Mutating a nanobody against an ascorbate-specific PTS EIIA component

The target is the EIIA component of an ascorbate-specific phosphotransferase system (PTS) from Bifidobacteriaceae.

Target sequence: MSYFQPNGMLYVDQVSDWREAVDLVTRPLLDAGTIERGYVDAIKTSIASPGGTYIDLGGGVALAHARPESGVVSTSLSVLRVGKPFLLADDEAHPINTMFCLAAKDSNAHIDLMQSLALLLTDSGKLAALNASSNVDELAAALA

Starting nanobody (VHH) sequence: EVQLVESGGGLVQAGGSLRLSCVASGIDLEKTALAWYRQPPGNERDWVATIIAGFTWYADSVKGRFTVSRDNAKNTLYLQMNSLEPEDTATYYCWDFWDIIWGQGTLVTVSS

Predicted structure:
Amino acid sequence: MSYFQPNGMLYVDQVSDWREAVDLVTRPLLDAGTIERGYVDAIKTSIASPGGTYIDLGGGVALAHARPESGVVSTSLSVLRVGKPFLLADDEAHPINTMFCLAAKDSNAHIDLMQSLALLLTDSGKLAALNASSNVDELAAALA
Amino acid sequence: EVQLVESGGGLVQAGGSLRLSCVASGIDLEKTALAWYRQPPGNERDWVATIIAGFTWYADSVKGRFTVSRDNAKNTLYLQMNSLEPEDTATYYCWDFWDIIWGQGTLVTVSS
């Protein structure tokens, strides 16, 4: 089951910082009405807080998520692929080239989405295709 | 009320083994994405391993030496650490992606 929203797969060559990456990846979900502004604010607060780089899942992939009460309207997903890696929380130890925004309404939806990410992160062929993608069509094909 | 409690840390000689436990309350571990992190003295917390459903993956520095597992009947997450090195000295924490909470940590000291 796909939770991607219209225009929910994005590619940019670079971002100015991690905050721009969060703004970009959350915009399609805001536009679709599946999250509220409070959810975006909660994600940024979490990343800026001590321990916030723990959303780095390895392989250049980060997970932008927060608790559903901060603003999840319905379960949804978006992804931003960035050509030039950016630093999560400005931390040199956390270069990121792909950010998923995961908005889960409840714990069952959360584990379903996390399991889909685990399949990607443990499949070397899919991860290589993701890391090689340089436009939205290639990104979509890598995640198919 | 959601809570994670790590235990099993201690002093061990290089080359030794240790098993850490993270006991959860208020959480169904079977339906939770979980991870182990560690914080070496004077440093930031570093990712060690993640377990999501039946999938596990590890940081390069521990791959082949550490194993994450869970016992759903005991609602407990485990970290089996083999071939320990002094660089593994750290406070080890478990992390719950859904509830966005940490345990209080358990200290592992590896002597040469």

Numbering is sequential along each chain and follows no antibody scheme. The site has three parts. A target helix bearing Met114, Gln115, Ala118, Leu119 and Thr122 faces the binder's CDR2. The target's His65 to Pro68 loop and Asp106 to His110 stretch meet CDR3, and target Tyr54 lies against the framework. Nothing here is assayed: all structures and effects on binding are a model's predictions. Each variant is built on the best design so far, called the template.

1. Upon F55V, the complex is predicted to form about as readily. In CDR2, the binder's Phe55 lies against target Ala118, Leu119 and Thr122. Valine gives up Leu119 but keeps the other two, so a smaller hydrophobic group appears to suffice. The template is unchanged.

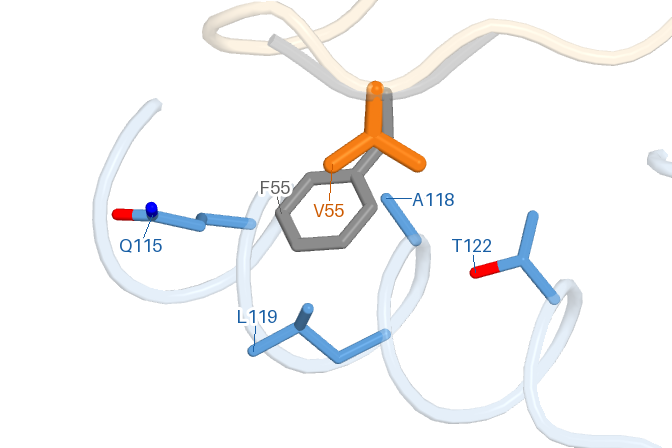
F55V beside target Gln115, Ala118, Leu119 and Thr122, with the old side chain gray, the new one orange and target residues blue. Here and below, any dashes link polar atoms that lie close in one sampled model; the text goes by what most predictions agree on, which may be fewer bonds.

2. Binding is evaluated for I52V, which is predicted to help. This CDR2 side chain loses a methyl group, keeps target Met114 and Ala118, and adds Gln115. The binder's framework Trp47 also gains contact with target Leu57 and Gly58, suggesting that the shorter residue lets the nanobody settle closer. This variant becomes the template.

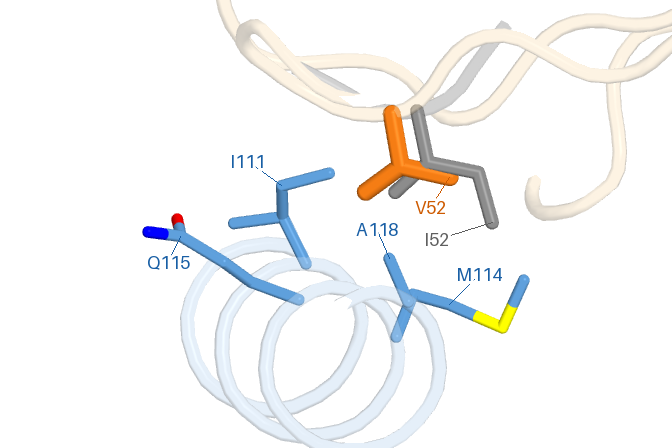
I52V with target Ile111, Met114, Gln115 and Ala118.

3. F55G is evaluated for its effect on binding, and the computed call is unfavorable. In the template, Phe55 covers target Gln115, Ala118, Leu119 and Thr122, whereas glycine makes no lasting contact. Uncovering this largely nonpolar patch is the likely cost, and a more flexible CDR2 may add to it. Phe55 stays.

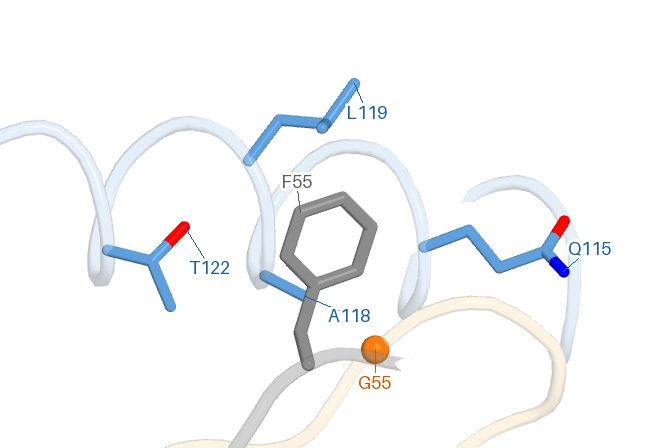
F55G with target Gln115, Ala118, Leu119 and Thr122.

4. Given V52E, predicted binding drops sharply. The variant cannot be placed reliably on the target, so its contacts are unknown. Val52 sits against target Met114, Gln115 and Ala118, where a carboxylate would probably shed water without finding a compensating positive charge. Val52 stays.

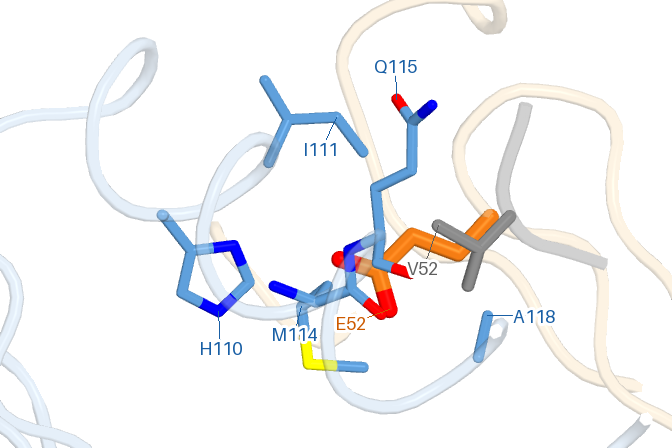
V52E laid onto the template's pose, with target His110, Ile111, Met114, Gln115 and Ala118.

5. Bottom line on D99Y: predicted binding is essentially unaffected. Asp99 of CDR3 forms a salt bridge with target Arg67 in the starting design, but only grazes it in the current template. Tyrosine does the same, so the negative charge seems to contribute little here. The mutation is not carried forward.

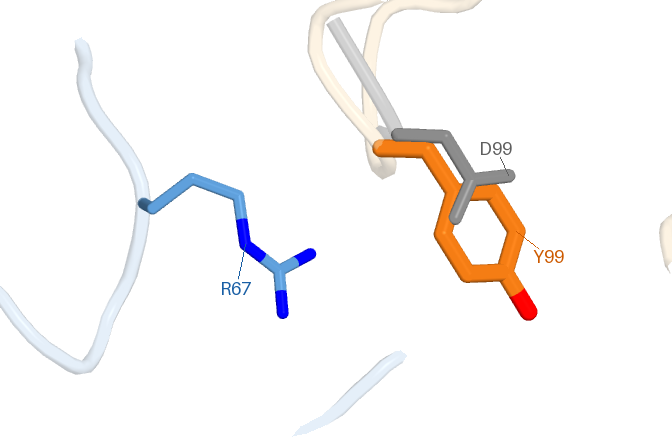
D99Y with target Arg67.

6. With V52L and F55Y together, the modelled complex forms less readily. Leu52 keeps target Met114 and Gln115 but trades Ala118 for Ile111, and Tyr55 loses Gln115. The binder's Ala33 and Ala53 also come away from target Met114 and Gln115, respectively. The longer leucine may shift the binder on the helix, although this pair alone cannot assign the cost. Neither mutation is kept.

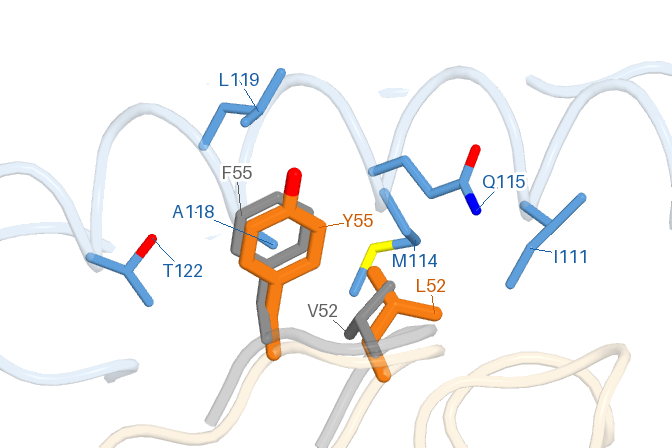
V52L and F55Y with target Ile111, Met114, Gln115, Ala118, Leu119 and Thr122.

7. Binding is evaluated for F55Y alone, which is predicted neither to help nor to hurt. Tyrosine holds target Gln115, Ala118 and Leu119 while letting go of Thr122. Because the added hydroxyl is tolerated, the loss in variant 6 probably comes from Leu52, alone or in combination with Tyr55. The template keeps Phe55.

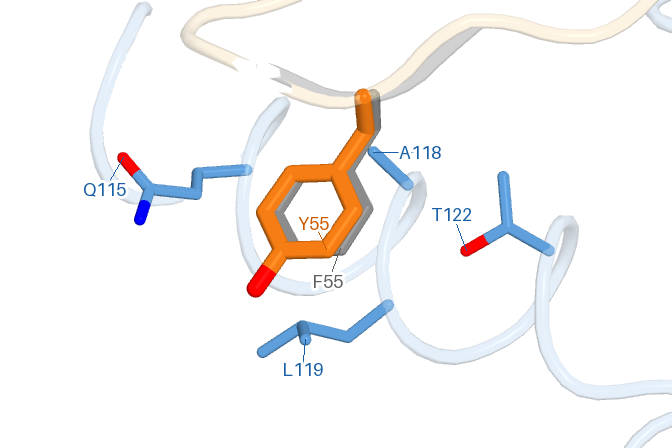
F55Y with target Gln115, Ala118, Leu119 and Thr122.

8. I100H is evaluated, and the computed call is favorable. Ile100 of CDR3 touches only target Arg67, while histidine spans His65, Ala66 and Arg67. A flat ring plausibly fits along this loop better than a branched chain. The backbone hydrogen bond to Arg67 moves from the binder's Trp98 to Asp99. Trp98 also stops resting on Arg67, and the binder's Ala53 eases off target Gln115. This variant becomes the template, carrying Val52 and His100.

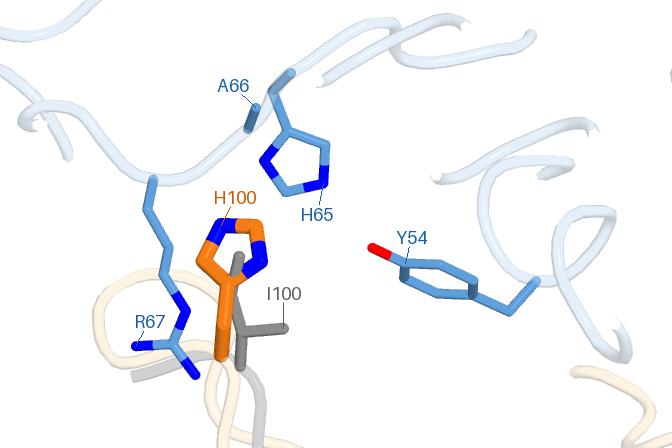
I100H with target Tyr54, His65, Ala66 and Arg67.

9. Given A33T and W98H, expected binding falls steeply. Trp98 of CDR3 bridges target Pro68, Asp106, Ser107 and His110, but the smaller histidine reaches only the last two. In CDR1, Thr33 keeps alanine's contact with target Met114 and adds a hydrogen bond to His110. Elsewhere, the binder's Phe97 loses Met114 and its Ala53 regains Gln115. The new contacts evidently do not offset the losses, though the two mutations are not separated here. Both are discarded.

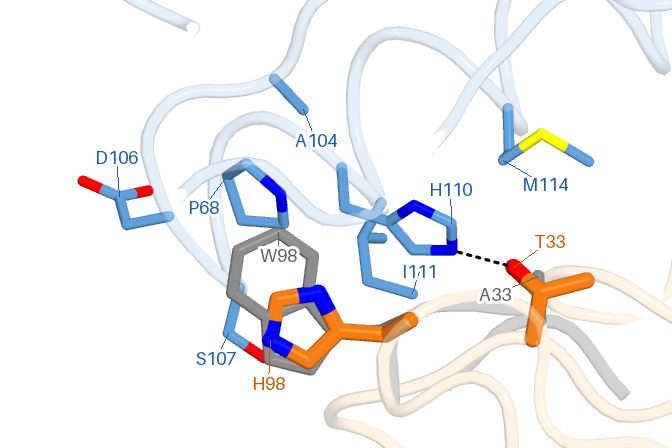
A33T and W98H with target Pro68, Asp106, Ser107, His110 and Met114.

10. Bottom line on A53G: little change in modelled binding. Ala53 of CDR2 only brushes target Gln115, as does glycine, so the methyl group appears dispensable. The binder's Phe55 loses its contact with Gln115 at no evident cost. The template keeps Ala53.

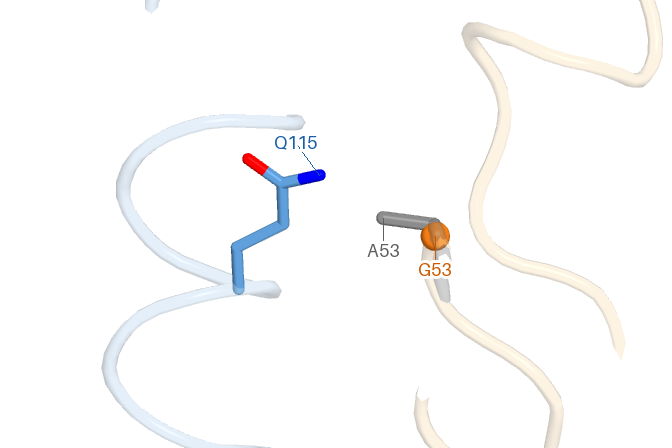
A53G with target Gln115.

11. Upon T56S and W98H, the complex is predicted to form far less readily. Position 56 of CDR2 hardly reaches target Thr122 as either residue. His98 again loses target Pro68 and Asp106, and the binder's Phe55 slips off Gln115. W98H is not tested alone, but its presence in both this variant and variant 9 makes loss of the broad indole ring the likeliest cause. The template is unchanged.

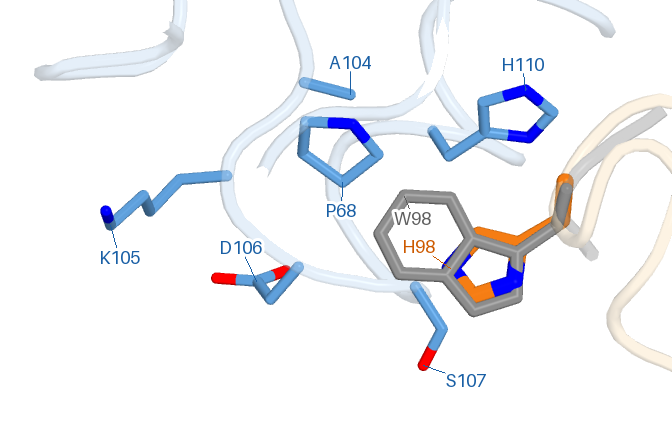
W98H with target Pro68, Asp106, Ser107 and His110.

12. Binding is evaluated for G54E, which has no clear predicted effect. Neither glycine nor glutamate holds a contact with the target at this CDR2 position, although neighboring Ala53 regains target Gln115. The charge probably stays in solvent, unlike a glutamate at position 52. Gly54 stays.

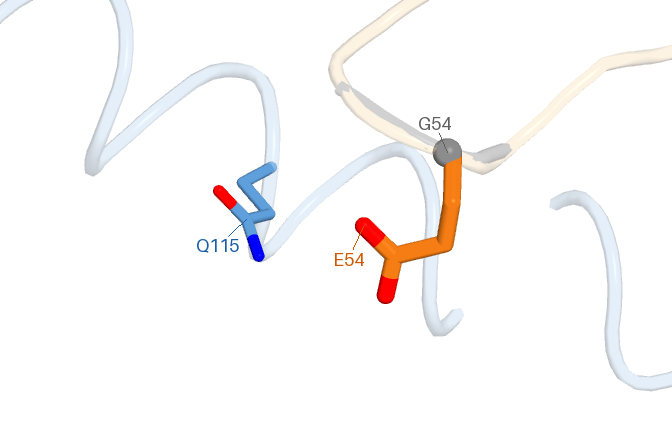
G54E with target Gln115.

13. V52H is evaluated, and the computed call is strongly unfavorable. Histidine forms hydrogen bonds to the target backbone at Ile111 and Gln115 and, like leucine, trades Ala118 for Ile111. The binder's Lys31 gains Ile111 too, but its Phe55 leaves Gln115 and its Trp57 loses a hydrogen bond to the backbone of target Leu57. A bulky polar ring seems to displace CDR2, at a cost the new bonds do not repay. Val52 stays.

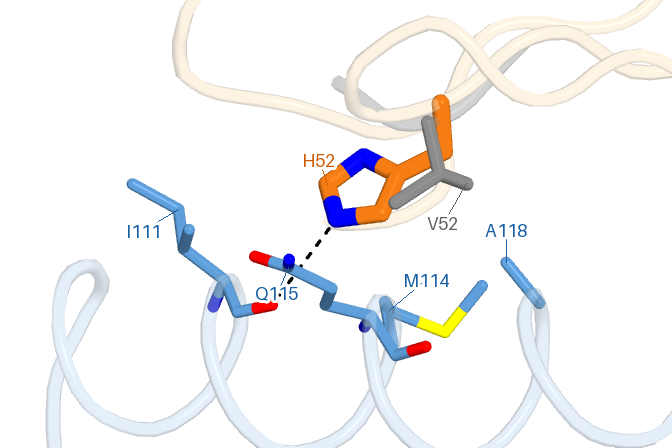
V52H with target Ile111, Met114, Gln115 and Ala118.

14. Given F55Y, now on the template containing His100, predicted binding stays level. Tyrosine again keeps target Gln115, Ala118 and Leu119 and loses Thr122. As in variant 7, the hydroxyl offers no apparent advantage, and Phe55 stays.

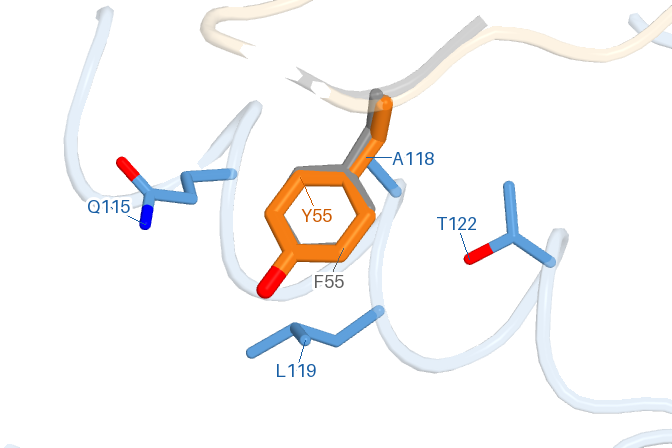
F55Y with target Gln115, Ala118, Leu119 and Thr122.

15. Bottom line on T32H with H100F: improved predicted binding. Position 32 of CDR1 only skims target Ile111 before and after. Phe100 retains histidine's contacts with target His65, Ala66 and Arg67 and adds a hydrogen bond from its own backbone to Arg67. The contacts suggest a better-seated CDR3, but neither mutation is isolated, so the gain belongs to the pair. Both are kept.

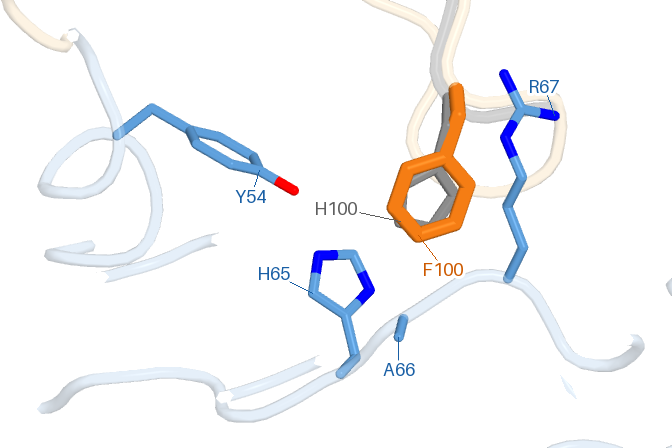
H100F with target Tyr54, His65, Ala66 and Arg67.

The best design is variant 15, which carries T32H, I52V and I100F relative to the start. It is predicted to bind far better than the starting nanobody, and its interface is modelled with confidence.

Final sequence: EVQLVESGGGLVQAGGSLRLSCVASGIDLEKHALAWYRQPPGNERDWVATIVAGFTWYADSVKGRFTVSRDNAKNTLYLQMNSLEPEDTATYYCWDFWDFIWGQGTLVTVSS

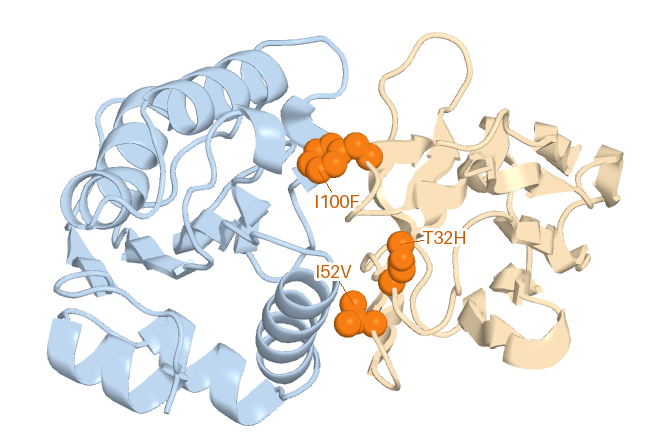
The whole final complex, with the target pale blue, the binder pale orange and side chains that differ from the start as orange spheres.

Against the target helix, the predictions favor a compact hydrophobic residue at binder position 52, with valine the best of those tried. Position 55 needs a side chain that covers target Ala118 and its neighbors, and phenylalanine, tyrosine and valine all serve. In CDR3, the predictions favor tryptophan at 98, between target Pro68 and His110, and an aromatic ring at 100, along target His65 to Arg67. The substitutions tried at binder positions 53, 54 and 99 make little difference.

Unmutated aromatic residues supply much of the remaining modelled interface, so their importance is inferred from contacts alone. The binder's Tyr37, Trp95 and Trp102 gather around target Tyr54, while its Trp47, Trp57 and Phe97 meet target Leu57 and the nearby surface. The predictions argue against charge or extra bulk at binder position 52, glycine at 55 and, most likely, histidine at 98.